# Mutating a minibinder against TsaE

The target is the tRNA threonylcarbamoyladenosine biosynthesis protein TsaE from Verrucomicrobiota.

Target sequence: MQHVVSFISNSPEETFELGRQWASDVSSGWIIGLMGDLGTGKTQLIKGLSVGMGIEAIVSSPTFSLLQEHDEEGRLSLAHIDLYRLESQTEIVGAGLEHFLVSPHGVTAVEWYERWLVAKWQPGQALPESVHPSEGVTLRLAVLSDIGETEREIKYEDFSG

Starting binder: VAVAFLGNFDDDDEDRRLLVEIRPRNDKKNTSRRFLFRLDDEEDRRELQRFLRRFLKRNDDVDVSPFSIRRR

A model of the two together, with the target as the first chain:
């Protein structure tokens, strides 16, 4: 059953807070795939998620690093991936990132997920077979859009294997 | 805060990836942070140096060379 959620954010702080709330939803084997142009709030959403998971802030530009992983004994891990600089699934696999995108042990949050998702996709459409989650994996796909000067729309949908 | 470097340099001229792992000293919770970088040009190498200097300034006993980082 498809269930698309739409959230309207009027500020970076509201986007951050949505991410913080998402921390209550995630568990081992979750993948958060974020799609949308630069400036739509992807990084802010992931920063909120990390804080909600109890993880100290990550220091770096997300676009510069391919992966930032936080692992602490007894706590759910977070892998933050930015695919902007990778142009194909072949490059993503070659960079050693495939298992974070297919069968993660902890939580994976991915910026520029459209680099992994080959077909064009919008919330409410059937999920392509190439990214359908395996058993034990949940994929939350979100499309972030500019809809005004200060307004952003975050539409998202969960898929379970 | 304990800092350990785990990175690899592959002498193949097309391998631009570096893995860096950082652990706090006296870490009772076995915490680690891992970063994977791809260094496409000299600006990326300067950015890596800036990143490591800012991060490691809190843990001031380590000088970092991008070429000393080994791939795991």
């Amino acid at each position: 059953m498809q269930h698309v959620v739409s959230f309207i954010s009027n500020s970076p702080e509201e986007t951050f807070e949505l991410g913080r709330q998402w921390a209550s939803d995630v568990s081992s084997g979750w993948i958060i795939g974020l799609m949308g142009d630069l400036g739509t709030g992807k990084t802010q959403l992931i920063k909120g998620l990390s804080v909600g998971m109890g993880i100290e802030a990550i220091v770096s530009s997300p676009t510069f690093s391919l992966l930032q992983e936080h692992d602490e004994e007894g706590r759910l891990s977070l892998a933050h991936i930015d695919l902007y600089r990778l142009e194909s699934q072949t490059e993503i696999v070659g960079a050693g990132l495939e298992h974070f995108l297919v069968s993660p042990h902890g939580v994976t949050a991915v910026e520029w997920y459209e680099r992994w998702l080959v077909a064009k996709w919008q919330p409410g459409q059937a999920l392509p077979e190439s990214v359908h989650p395996s058993e034990g994996v949940t994929l939350r796909l979100a499309v972030l859009s500019d809809i005004g000067e200060t307004e952003r729309e975050i539409k998202y949908e969960d898929f379970s294997g | 805060v304990a800092v350990a470097f785990l990175g690899n340099f592959d002498d193949d001229d097309e391998d631009r990836r570096l893995l860096v792992e950082i652990r706090p000293r006296n870490d009772k919770k076995n915490t680690s942070r891992r970063f994977l970088f791809r260094l496409d040009d000299e600006e990326d190498r300067r950015e890596l140096q800036r990143f490591l200097r800012r991060f490691l300034k809190r843990n001031d006993d380590v000088d970092v060379s991008p070429f000393s980082i080994r791939r795991r």

Every structure and outcome here is computed rather than measured, so read each as a plausible estimate.

## 1. R34Y and F35E

Problem: Do the binder mutations R34Y and F35E strengthen or weaken the predicted complex?

Solution: They weaken it greatly, so the starting design remains the baseline. There, binder R34 forms salt bridges with target E69 and D71, and F35 rests against target Q68. The mutant cannot be placed reliably, plausibly because it trades positive charge for negative beside an acidic strand.

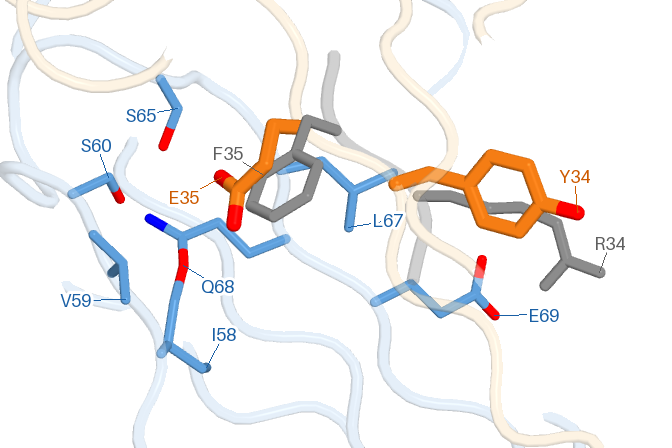
R34Y and F35E overlaid on the baseline pose near target Q68 and E69, with old side chains gray, new ones orange and target residues blue. Here and below, any dashes link polar atoms that lie close in one sampled model; only those that persist from model to model count as bonds in the text.

## 2. E47P and F51Y

Problem: In modelled binding, is E47P with F51Y an improvement or a regression?

Solution: A large regression, and both are dropped. From the binder's second helix, E47 touches target F64 and F51 touches target S60. No dependable complex emerges for the mutant. Proline may distort the helix, though tyrosine could share the blame.

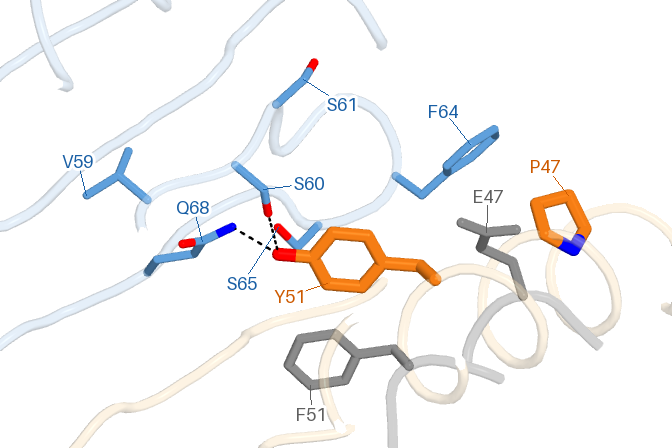
E47P and F51Y near target S60 and F64.

## 3. R17F and N59H

Problem: Assess whether R17F with N59H damages predicted binding.

Solution: It doesn't; binding is expected to improve, and both enter the baseline. Binder R17 touches target A95 and hydrogen-bonds to the backbone of target G94. Phenylalanine gives up that bond but covers target L66 and A95, a nonpolar patch suited to its ring. Binder position 59, previously without a steady partner, gains a hydrogen bond to target E56. Either mutation could supply the benefit.

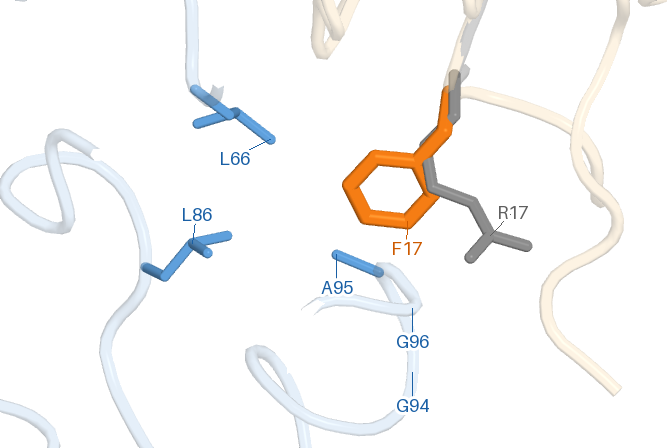
R17F near target L66, G94 and A95.

## 4. R33N and F51I

Problem: Can you tell whether computed binding gets worse or better with R33N and F51I?

Solution: Most likely neither, so the baseline stands. Binder R33 lies against target H70, whereas asparagine hydrogen-bonds to it and touches target I58. Binder position 51 stays hydrophobic and exchanges target V59 for F64.

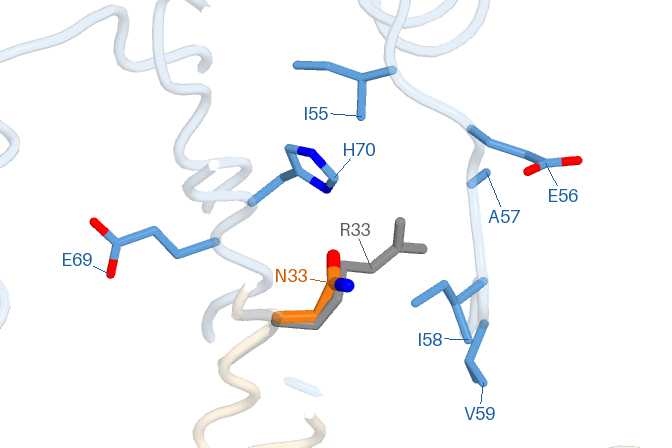
R33N near target I58 and H70.

## 5. R34N, L36W, R38W and F51W

Problem: Could you say whether R34N, L36W, R38W and F51W together favor predicted binding?

Solution: No, they are highly unfavorable, and none is kept. The mutant has no reliable placement. It removes arginines that pair with target E69, D71 and E91, and adds bulk where binder L36 fits against target L66, L67 and L97 and where F51 meets target V59. Lost attraction and crowding are both plausible causes.

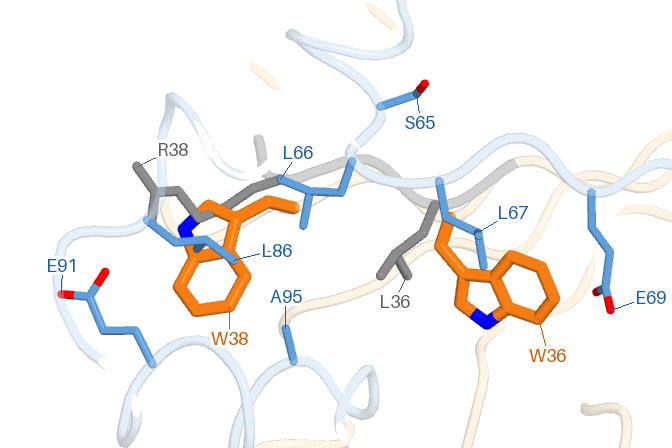
L36W and R38W near target L66, L67 and E91.

## 6. V1G, R33D, R38L and R71M

Problem: Do V1G, R33D, R38L and R71M strengthen or weaken the modelled complex?

Solution: They strengthen it, and all four join the baseline. Where binder R33 simply leans on target H70, aspartate hydrogen-bonds to it and to the backbone of target I58, also touching target A57 and I58. R38L sacrifices a salt bridge to target E91 and hydrogen bonds to target R85, but removes a positive charge beside that arginine and settles against it and target L66.

Binder M71 now reaches target E91, while position 1 still has no lasting contact. Elsewhere, binder R16 pairs with target E91, and I22 and P24 meet target I58. No single mutation can claim the gain.

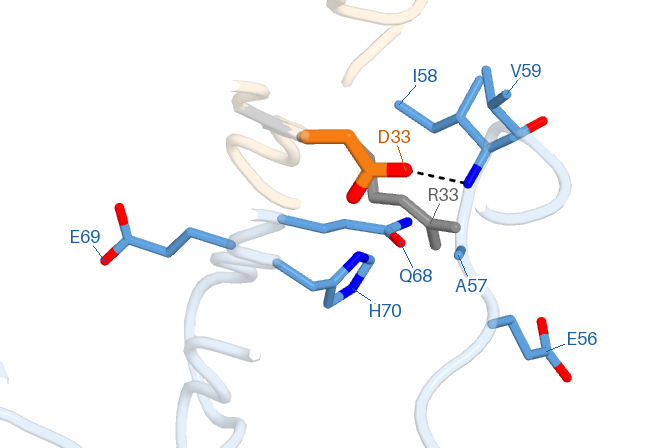
R33D near target A57, I58 and H70.

## 7. F17T and F51Y

Problem: For predicted binding, is F17T with F51Y an improvement or a regression?

Solution: A severe regression, so the baseline holds. Binder position 17 lets go of target L66 and A95, position 51 leaves target V59, P62 and F64, and the binder shifts. Threonine may be too short, and tyrosine's hydroxyl may suit that nonpolar surface poorly.

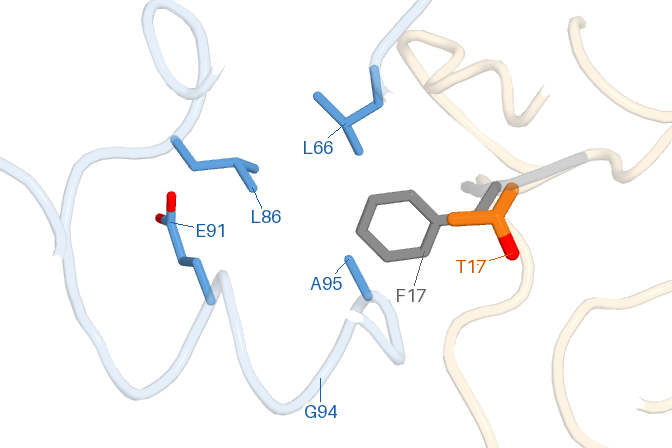
F17T near target L66 and A95.

## 8. F35L and F37N

Problem: Assess whether F35L with F37N harms computed binding.

Solution: It does, badly, and both are discarded. Binder F35 covers target V59, P62 and Q68, while F37 covers target P62, F64 and S65. Smaller or polar replacements probably cannot match these broad rings, and the mutant finds no convincing position.

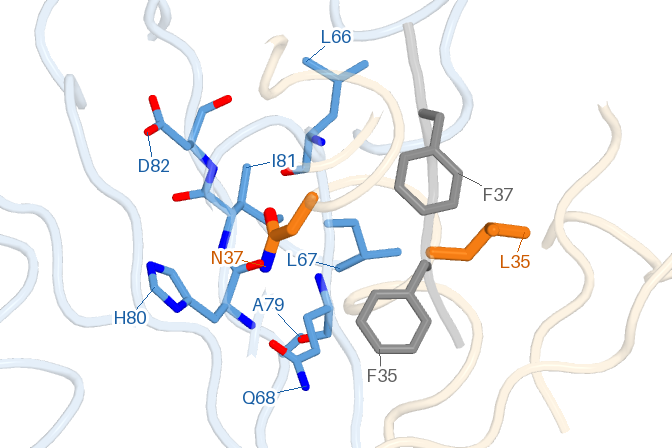
F35L and F37N overlaid on the baseline pose, with target L66, L67 and Q68.

## 9. S32L and L36R

Problem: Is binding expected to get worse or better with S32L and L36R?

Solution: Worse, most likely, and neither is retained. Both positions keep their backbone hydrogen bonds. Binder R36 adds bonds to the backbone of target A95 and G96 but loses leucine's packing against target L66, A95 and L97, suggesting that this patch prefers a nonpolar partner. S32L may also contribute.

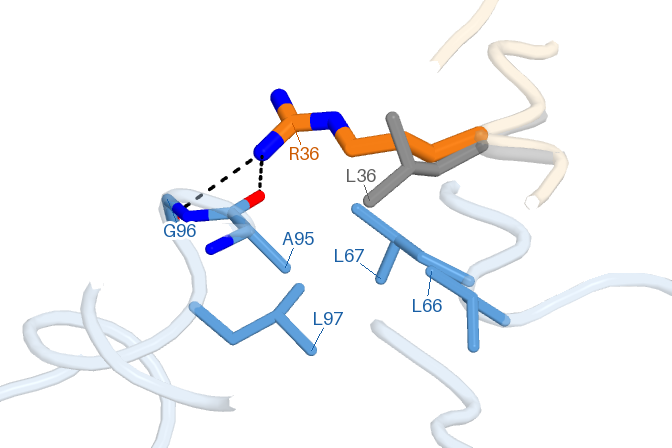
L36R near target L66, A95, G96 and L97.

## 10. S32L and E47P

Problem: Would you call S32L with E47P a favorable change for modelled binding?

Solution: No, it is strongly unfavorable, and the baseline stays. Binder position 32 still bonds to target D71 and position 47 still touches target F64, so these contacts don't explain the drop. Packing against target A57 and I58 thins elsewhere, perhaps because proline disturbs the binder's helix.

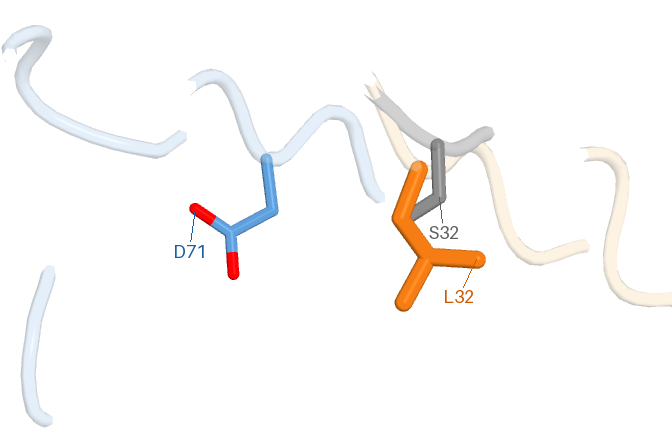
S32L beside target D71.

## 11. P24K and T31S

Problem: Do P24K and T31S strengthen or weaken the predicted complex?

Solution: They do neither and are left out. Binder K24 only grazes target I58, which proline rests against, and binder I22 loses that contact too. Serine at 31 sits more firmly against target E72 than threonine does, possibly compensating.

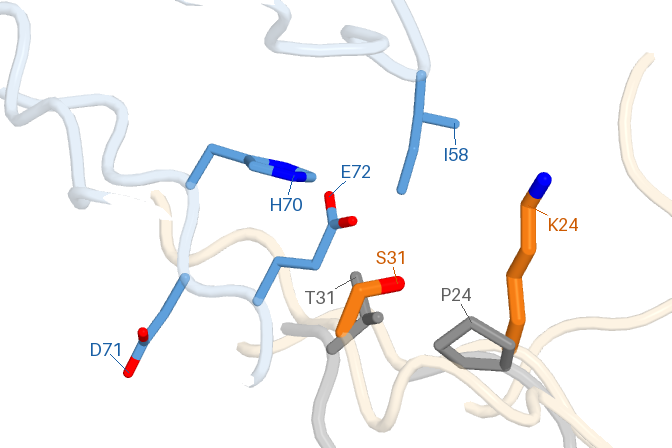
P24K and T31S near target I58 and E72.

## 12. P24L and E47Y

Problem: In computed binding, is P24L with E47Y an advance or a setback?

Solution: Neither; it performs on par, and the baseline is unchanged. Binder Y47 keeps target F64 and adds a hydrogen bond to the backbone of target S61. Position 24 loosens from target I58, and binder F17 leaves target L66 and A95, so gains and losses may cancel.

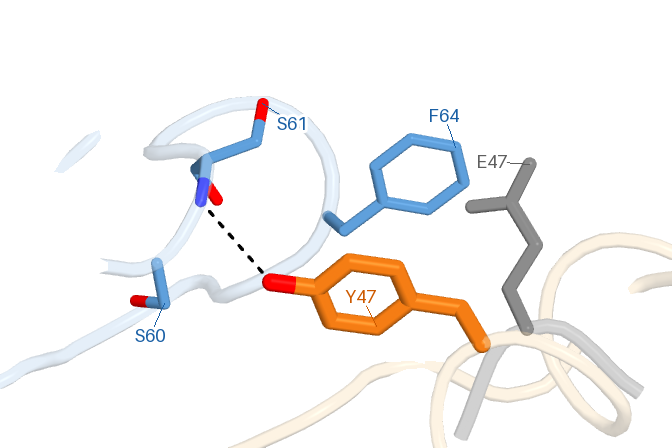
E47Y near target S61 and F64.

## 13. A4V, D12P, R16K and S32V

Problem: Assess whether A4V, D12P, R16K and S32V damage binding.

Solution: They don't; predicted binding is stable, though none is adopted. Binder positions 4 and 12 have no lasting target contact before or after. K16 loses arginine's salt bridge to target E91, while V32 preserves the backbone bond to target D71, which needs no serine hydroxyl.

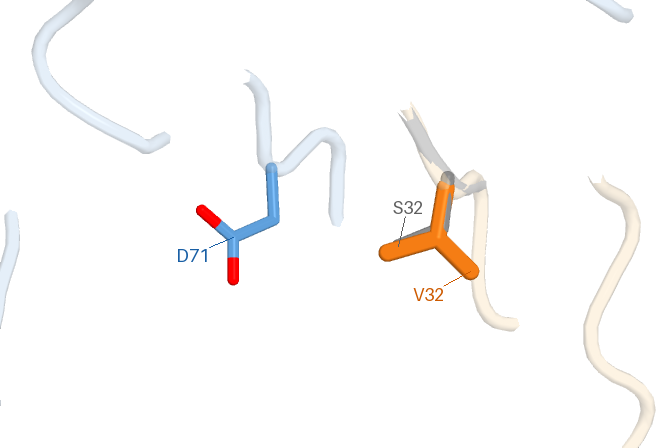
S32V beside target D71.

## 14. R16G, T31V, F37E and F51N

Problem: Can you tell whether modelled binding gets worse or better with R16G, T31V, F37E and F51N?

Solution: Much worse, most likely, and all are dropped. The mutant lacks a trustworthy placement. Binder T31 only brushes the target and R16's salt bridge appears dispensable, so suspicion falls on putting polar groups in place of the rings covering target P62 and F64.

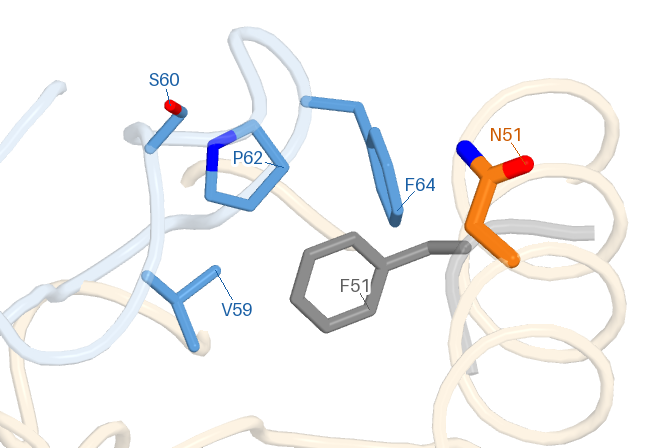
F51N overlaid on the baseline pose near target V59, P62 and F64.

## 15. F17M, K29R, N30H and R34P

Problem: Could you say whether F17M, K29R, N30H and R34P favor predicted binding?

Solution: No, they are very unfavorable, and the baseline remains. No reliable complex is found. Proline lacks both the charge binder R34 offers target E69 and D71 and the backbone NH used in strand pairing. It is the likeliest culprit, though the other mutations alter residues facing target L66, A95, E72 and E73.

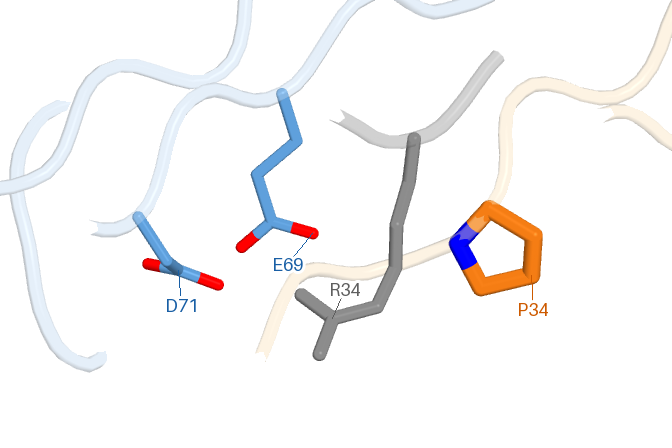
R34P overlaid on the baseline pose near target E69 and D71.

## 16. D40E and E47L

Problem: Do D40E and E47L strengthen or weaken the computed complex?

Solution: They do neither and are not carried forward. The longer binder E40 turns a glancing contact with target R85 into a salt bridge, while binder R16 loses its bridge to target E91. Leucine at 47 lies against target F64, as glutamate does.

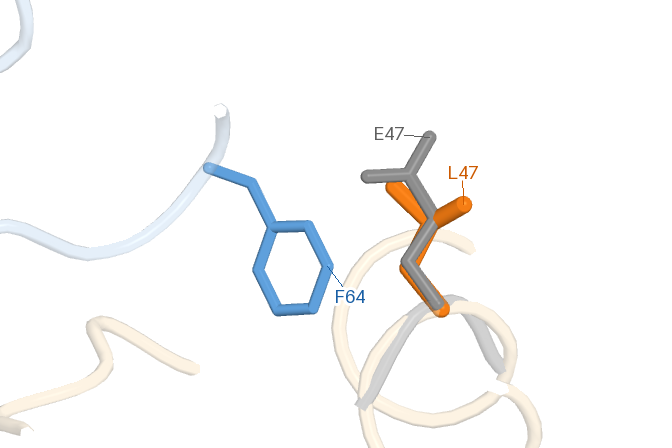
E47L beside target F64.

## 17. F17Y, D33E, E47R and F55L

Problem: In predicted binding, is the F17Y, D33E, E47R and F55L mutant an improvement or a regression?

Solution: A regression, so the baseline holds. Binder Y17 retains target L66 and A95. E33 still bonds to target H70 but loses target A57 and I58, perhaps through its extra length. Binder R47 leaves target F64 and L55 leaves target I58 and V59. The whole binder shifts, making blame hard to assign.

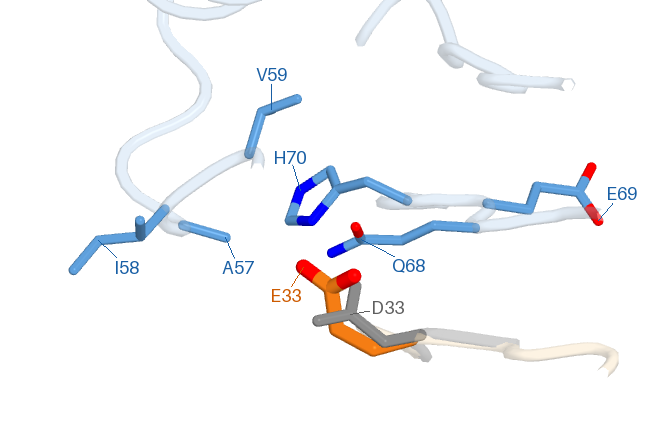
D33E near target A57, I58 and H70.

## 18. I22W and L38W

Problem: Assess whether I22W with L38W impairs modelled binding.

Solution: It does, severely, and neither is kept. Binder position 22 loses target I58, as does P24. W38 stays against target L66 and reaches target L86, but binder R16 parts from target E91. The large rings may prevent a close fit.

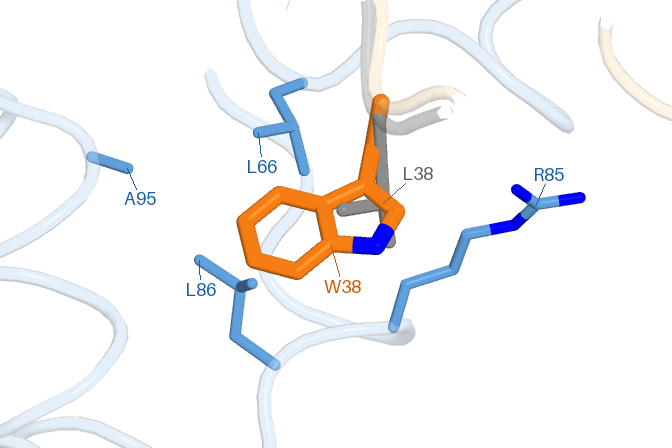
L38W near target L66, R85 and L86.

## 19. F51W and F55L

Problem: Is binding expected to get worse or better with F51W and F55L?

Solution: Better, most likely, and both enter the baseline. Binder W51 gives up target V59, keeps target P62 and F64, and hydrogen-bonds to the backbone of target S60, which phenylalanine's ring cannot do. Binder L55 keeps target V59 while releasing target I58. The smaller leucine may make room for tryptophan. Each also appears in an earlier losing mutant, so context seems to matter.

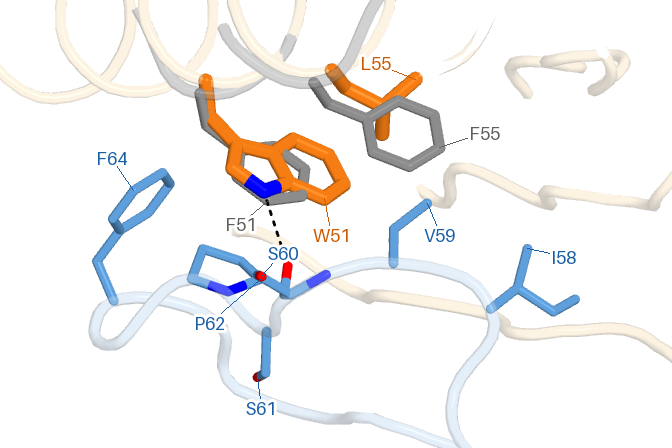
F51W and F55L near target V59, S60, P62 and F64.

## What the predictions favor

The best design carries V1G, R17F, R33D, R38L, F51W, F55L, N59H and R71M, and is predicted to bind far better than the start.

Final binder: GAVAFLGNFDDDDEDRFLLVEIRPRNDKKNTSDRFLFLLDDEEDRRELQRWLRRLLKRHDDVDVSPFSIRMR

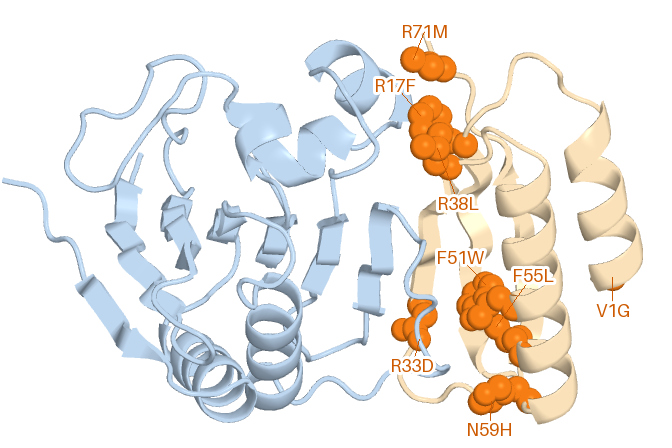
The final complex, with the target pale blue, the binder pale orange and mutated side chains as orange spheres.

The predictions favor a binder strand whose positions 32, 34 and 36 pair backbone to backbone with target D71, E69, L67 and L66. Along it, binder R34 complements acidic target E69 and D71, and a short hydrogen-bonding residue at 33 suits target H70 and the I58 backbone.

Around that strand, they favor nonpolar cover: binder F17, L36 and L38 around target L66, and aromatic F35, F37 and W51, alongside L55, over the target loop from V59 to F64. Binder positions 24, 31 and 40 appear more forgiving, and 47 accepts leucine or tyrosine.

Although every mutation is judged in combination, the results argue against proline at binder positions 34 and 47, charged or small polar replacements at 17, 35, 36, 37 and 51, tyrosine at 51, and tryptophan at 22, 36 or 38.